# Tuning a minibinder against a PrcB C-terminal domain

The target is a PrcB C-terminal domain-containing protein from Dethiobacter alkaliphilus: MDWAESTKYQSGVFATTHAGQNVYLLAAGPCPSGGYRVTAKPAPQLPDTVEYKIEGPKTDEMVIQILTYPYELVLSTKPLQFVRLENNKRQAVEPQQKPPLPSR

The starting design is an 89-residue minibinder: MRRRRLLRVRVEDENGNVRVAIIAAYDDGRDIRVEIYSSSARLTPEEEEAIREALRIARDVGAELDEENSIYVFLPGENITITIYPYEN

The binder's fourth strand pairs with the target's strand around Leu73 and Leu75, while its helix lies against target Trp3, His18 and Gln21. All structures and binding effects here come from computation, not experiment. Each candidate makes substitutions in the running best, initially the starting design, and is compared with it.

## Y72W and T81G

Binder Tyr72 packs on target Ala40, Lys41, Glu72 and Val74, and binder Thr81 on target Pro42. Predicted binding is essentially unchanged, so the starting design stays. Tryptophan reaches target Pro42 and Val50 and hydrogen-bonds to the Ala40 backbone, while glycine loses contact. The effects may cancel.

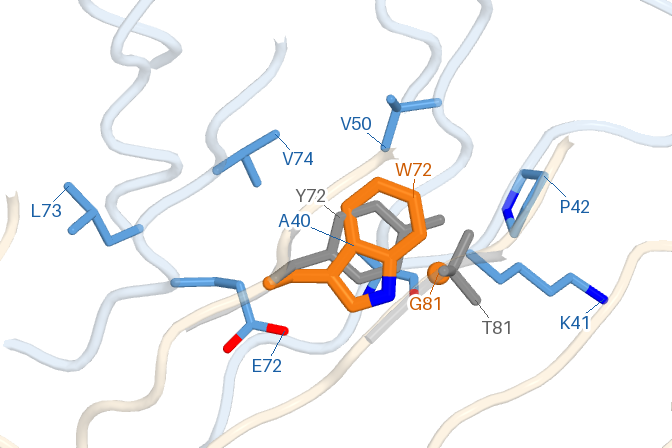
Y72W and T81G near target Ala40, Pro42 and Val50, with old side chains gray, new ones orange and target residues blue. The close-ups each come from a single predicted structure, whose polar contacts are dashed; the text follows the consensus of the predictions, so the two can differ.

## S70N and F74Y

Binder Ser70 hydrogen-bonds to target Glu72, and binder Phe74 packs on target Pro42, Ser76 and Leu80. Predicted binding is improved, and both substitutions carry forward. Strand pairing holds, but the tyrosine keeps only Leu80 as a packing partner, so the contacts don't readily explain the gain.

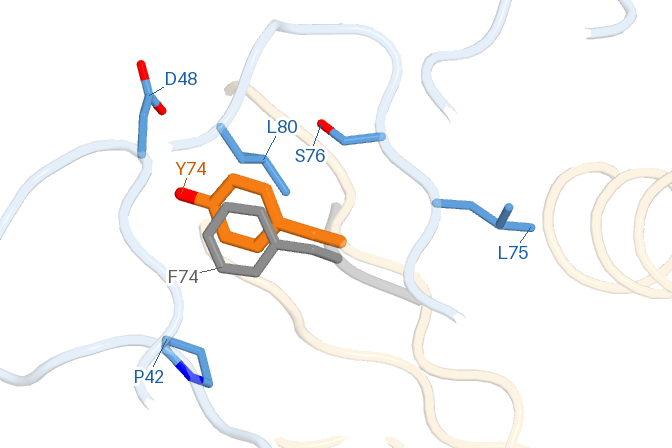
F74Y beside target Pro42, Ser76 and Leu80.

## E68Y, N70S and Y72F

Binder Glu68 now only grazes the target, Asn70 bonds through its backbone to target Glu72, and Tyr72 covers target Lys41, Pro42, Val50 and Val74. The trio improves predicted binding and becomes the running best.

Binder Tyr68 packs on target Thr68 and Pro70 and pairs with the Tyr71 backbone. Serine restores its original hydrogen bond, and phenylalanine lies across a largely nonpolar patch. Firmer packing at the strand's entrance may help, though the credit can't be divided.

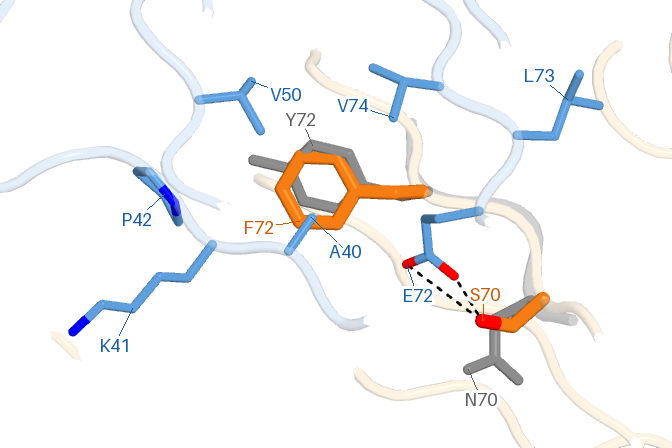
Y72F and N70S near target Ala40, Val50 and Glu72.

## I57N, D60N and N69I

In the binder's helix, Ile57 packs on target His18, Ala19, Gln21 and Leu75, and Asp60 hydrogen-bonds to His18. Binder Asn69 hydrogen-bonds to target Tyr71. Predicted binding is sharply reduced, and the candidate is dropped.

Asn57 bonds to target Gln21 but leaves His18 and Ala19, probably a poor trade. Asn60 keeps its hydrogen bond without the charge, and Ile69 only packs.

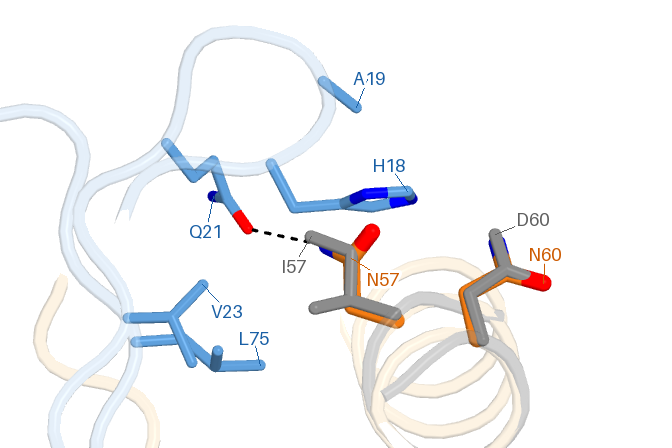
I57N and D60N facing target His18, Ala19 and Gln21.

## E48I and N69S

Binder Glu48, in the helix, has no lasting target contact, while Asn69 packs on and bonds to target Tyr71. This pair joins the running best, with predicted binding improved.

Ile48 makes no lasting contact either. Ser69 gives up the hydrogen bond, but binder Glu64 regains a backbone bond to target Tyr71 and binder Val61 meets target Leu73. A smaller side chain may let the neighboring loop settle.

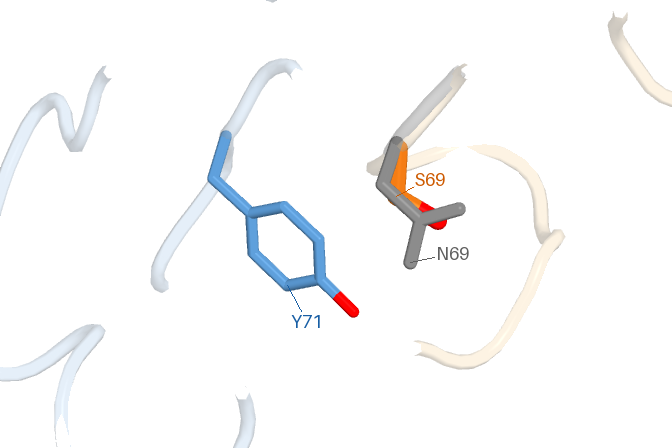
N69S beside target Tyr71.

## I57F and Y68A

Binder Ile57 sits among target His18, Ala19, Gln21 and Leu75, and binder Tyr68 covers target Thr68 and Pro70. Predicted binding is much reduced, so neither is kept. Phenylalanine has the same partners as isoleucine but may fit them poorly, and alanine loses Thr68.

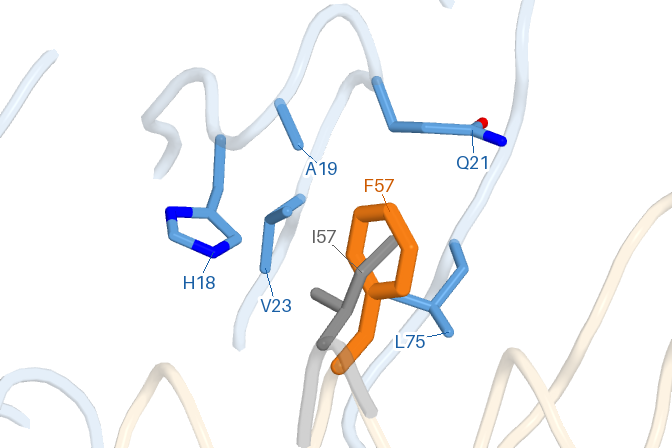
I57F among target His18, Ala19, Gln21 and Leu75.

## D60M, I71V and F72R

Binder Asp60 bonds to target His18, Ile71 touches target Leu73, and Phe72 lies across target Ala40, Lys41, Glu72 and Val74. The candidate is rejected, its predicted binding greatly reduced.

Arginine forms a salt bridge with target Glu72 but abandons Lys41 and Val74. Methionine loses the His18 hydrogen bond, while valine still touches Leu73. The new charge pair apparently cannot cover the losses.

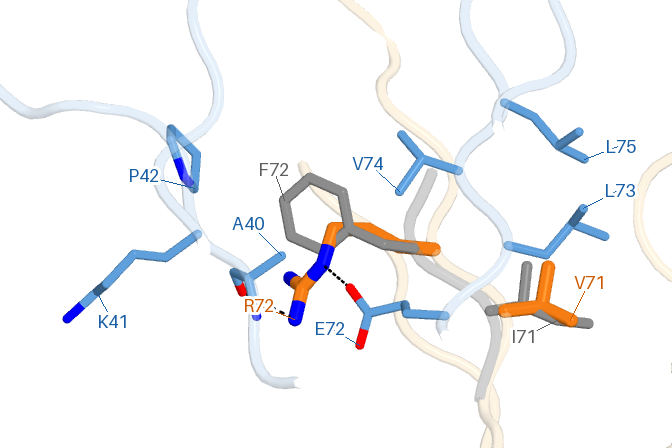
F72R and I71V near target Ala40, Glu72 and Leu73.

## D60L and I71L

These substitutions again replace the binder's hydrogen-bond partner for target His18 and its strand residue against target Leu73. Predicted binding is steeply reduced, and the running best stands.

Leu71 adds contact with target Leu75, but Leu60 has no stable partner. Losing the His18 bond is a plausible cost, and leucine also favors strands less than isoleucine does.

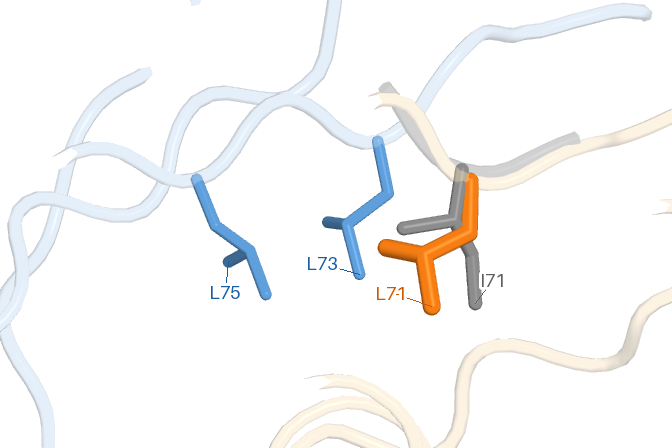
I71L against target Leu73 and Leu75.

## Y68E, F72Y and Y74F

All three binder positions revert to their starting residues. Beforehand, Tyr68 covers target Thr68 and Pro70, Phe72 the target's Ala40 patch, and Tyr74 target Leu80, with a backbone bond to Ser76. Reverting reduces predicted binding substantially and is not adopted.

The Ser76 bond disappears and Phe74 meets target Asp48, but the other two keep their partners. So little change hardly explains the drop.

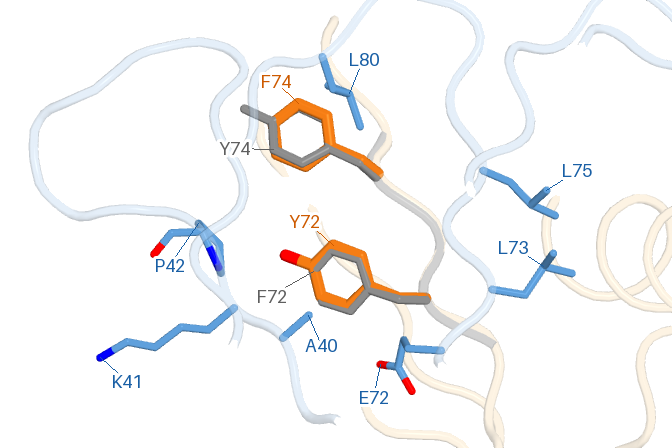
F72Y and Y74F near target Ala40, Glu72 and Leu80.

## G62R and P76M

In the binder's loops, Gly62 makes a backbone hydrogen bond with target Met1, and Pro76 packs on target Lys78. Predicted binding is reduced, and both are discarded.

Arginine trades that backbone bond for a salt bridge with target Asp2, and methionine adds target Asp48. Glycine and proline may support loop shapes that matter more than these contacts.

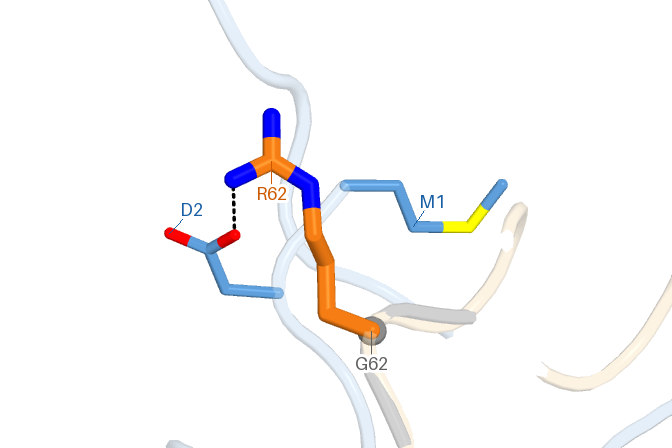
G62R beside target Met1 and Asp2.

## S70P and Y74F

Binder Ser70 bonds to target Glu72 and the Leu73 backbone, while binder Tyr74 touches target Ser76 and Leu80. The result is a large reduction in predicted binding, leaving the running best in place.

Phe74 picks up target Pro42 and loses Ser76. Proline, which has no backbone NH, loses both of serine's bonds, and binder Tyr68 slips off its site. Broken strand pairing is the likely culprit.

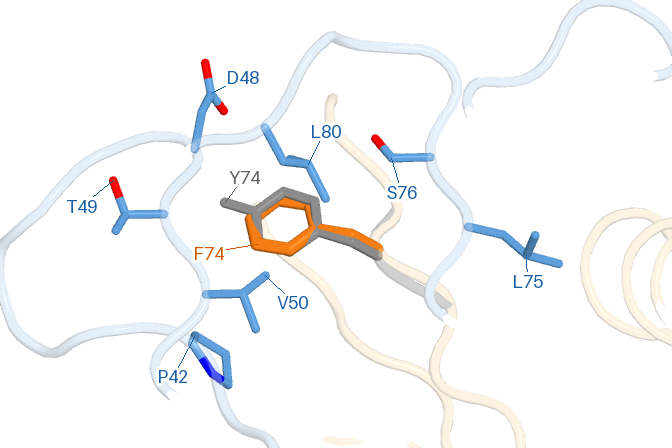
Y74F near target Pro42, Ser76 and Leu80.

## R2E and Y74V

Binder Arg2 has no persistent target contact. Binder Tyr74 bonds through its backbone to target Leu75 and Ser76 and packs on Leu80. With predicted binding improved, this becomes the running best.

Valine keeps Leu75 and Leu80, and Glu2 stays off the interface. No contact is gained, so valine's preference for strands or the altered overall charge may be responsible.

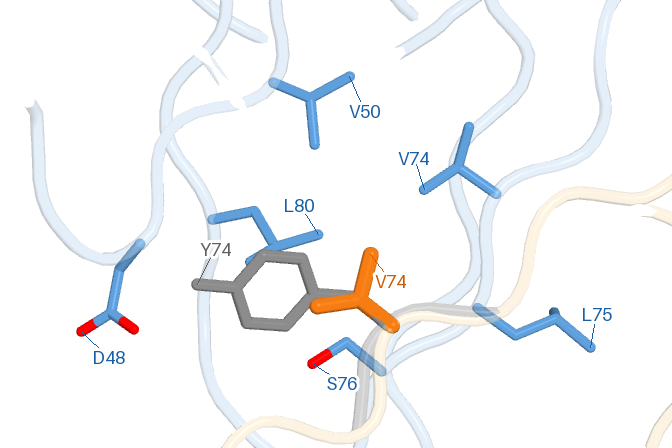
Y74V beside target Leu75, Ser76 and Leu80.

## Y68F and F72E

Binder Tyr68 rests on target Thr68 and Pro70, and binder Phe72 spans target Ala40, Lys41, Val50, Glu72 and Val74. Predicted binding is heavily reduced, so the pair is set aside.

The glutamate sheds most of that packing and sits near the target's own Glu72, where repulsion is likely. Phe68, lacking the hydroxyl, loses its hold on Thr68 and Pro70.

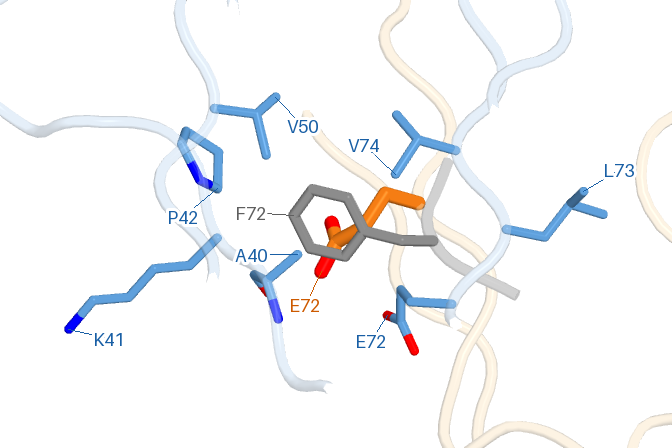
F72E near target Ala40, Val50 and Glu72.

## I57Y, G62K and I71H

Binder Ile57 packs around target His18 and Leu75, Gly62 bonds to the target's Met1 backbone, and Ile71 touches target Leu73 and Leu75. The set is not kept, as predicted binding is strongly reduced.

Tyrosine adds a bond to the target's Ala19 backbone, and lysine a salt bridge to target Asp2. Histidine scarcely touches the target, however, and binder Ser70 loses its strand pairing. The leucines probably need a nonpolar partner.

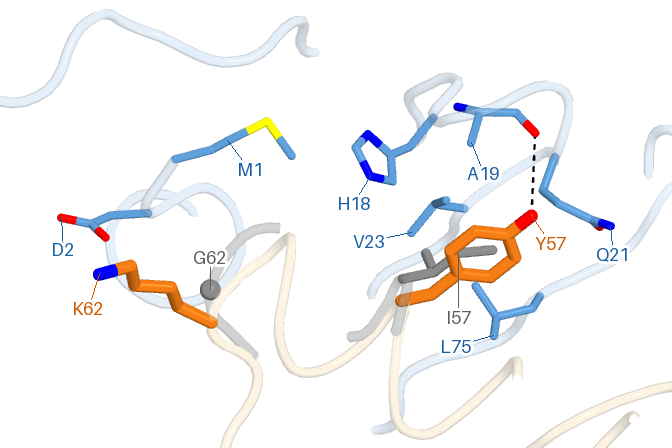
I57Y and G62K near target Met1, Asp2, His18 and Ala19.

## V73Y and V74N

Binder Val73 only brushes target Leu75, and binder Val74 packs on target Leu80. Predicted binding is reduced, and both valines stay.

Tyrosine packs on Leu75 and bonds to target Gln21, while asparagine swaps Leu80 for a bond to target Ser76. The new bonds may not repay the loss of Leu80 and of two strand-favoring residues.

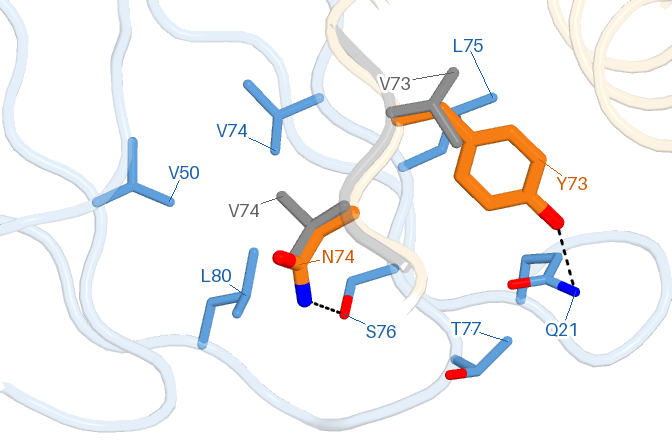
V74N and V73Y near target Gln21, Leu75, Ser76 and Leu80.

## A58N and S69W

Binder Ala58, in the helix, lies just short of target Leu73, and binder Ser69 packs on target Tyr71. A marked reduction in predicted binding rules this candidate out.

Asparagine reaches Leu73 and tryptophan stays on Tyr71, but the binder loses contacts with target Met1, His18 and Thr68. The added bulk may push the helix and loop out of place.

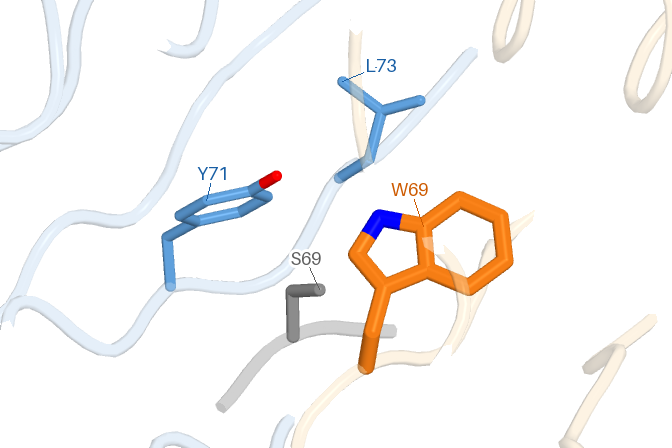
S69W near target Tyr71 and Leu73.

## D60M and F72V

Binder Asp60 bonds to target His18, and binder Phe72 covers the patch around target Ala40 and Val50. Here predicted binding is reduced, and the running best holds.

Methionine touches His18 without a hydrogen bond. Valine keeps the strand pairing but packs only on target Glu72, and seems too short to cover the patch.

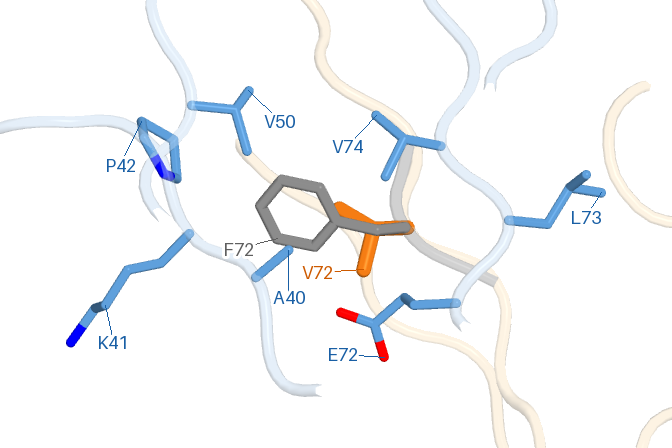
F72V near target Ala40, Val50 and Glu72.

## The final design

The overall best is the R2E and Y74V candidate: MERRRLLRVRVEDENGNVRVAIIAAYDDGRDIRVEIYSSSARLTPEEIEAIREALRIARDVGAELDEYSSIFVVLPGENITITIYPYEN

Relative to the start, it carries R2E, E48I, E68Y, N69S, Y72F and F74V. Its predicted binding is greatly improved, and the interface is modelled with confidence.

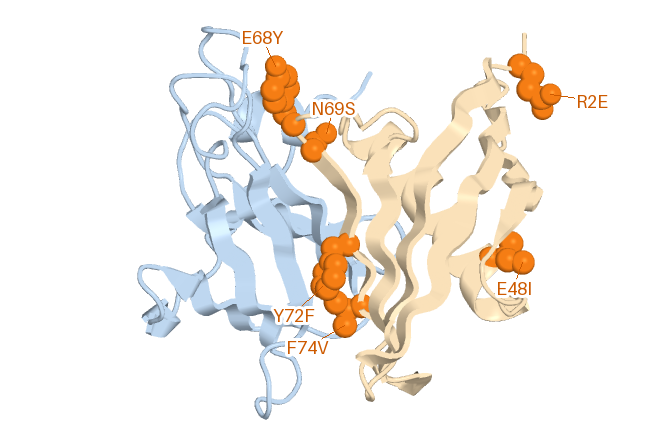
The final complex, with the target pale blue, the binder pale orange and side chains that differ from the start as orange spheres.

## What this target wants

Substitutions were tested in groups, so these preferences are inferred. The predictions favor an unbroken binder strand paired with target Leu73 and Leu75. Along it, they favor a small Ser69, a non-proline residue at 70, isoleucine at 71 against the leucines, an aromatic such as phenylalanine at 72, and valine at 74 against target Leu80. Binder Tyr68 covers target Thr68 and Pro70 at the strand's entrance.

On the helix side, they favor binder Ile57 for packing, Asp60 for bonding to target His18, Val61 against target Trp3, and glycine at 62. They disfavor charged or short side chains at 72, aromatics at 57, bulk at 69, and new salt bridges or hydrogen bonds that cost nonpolar packing or backbone pairing.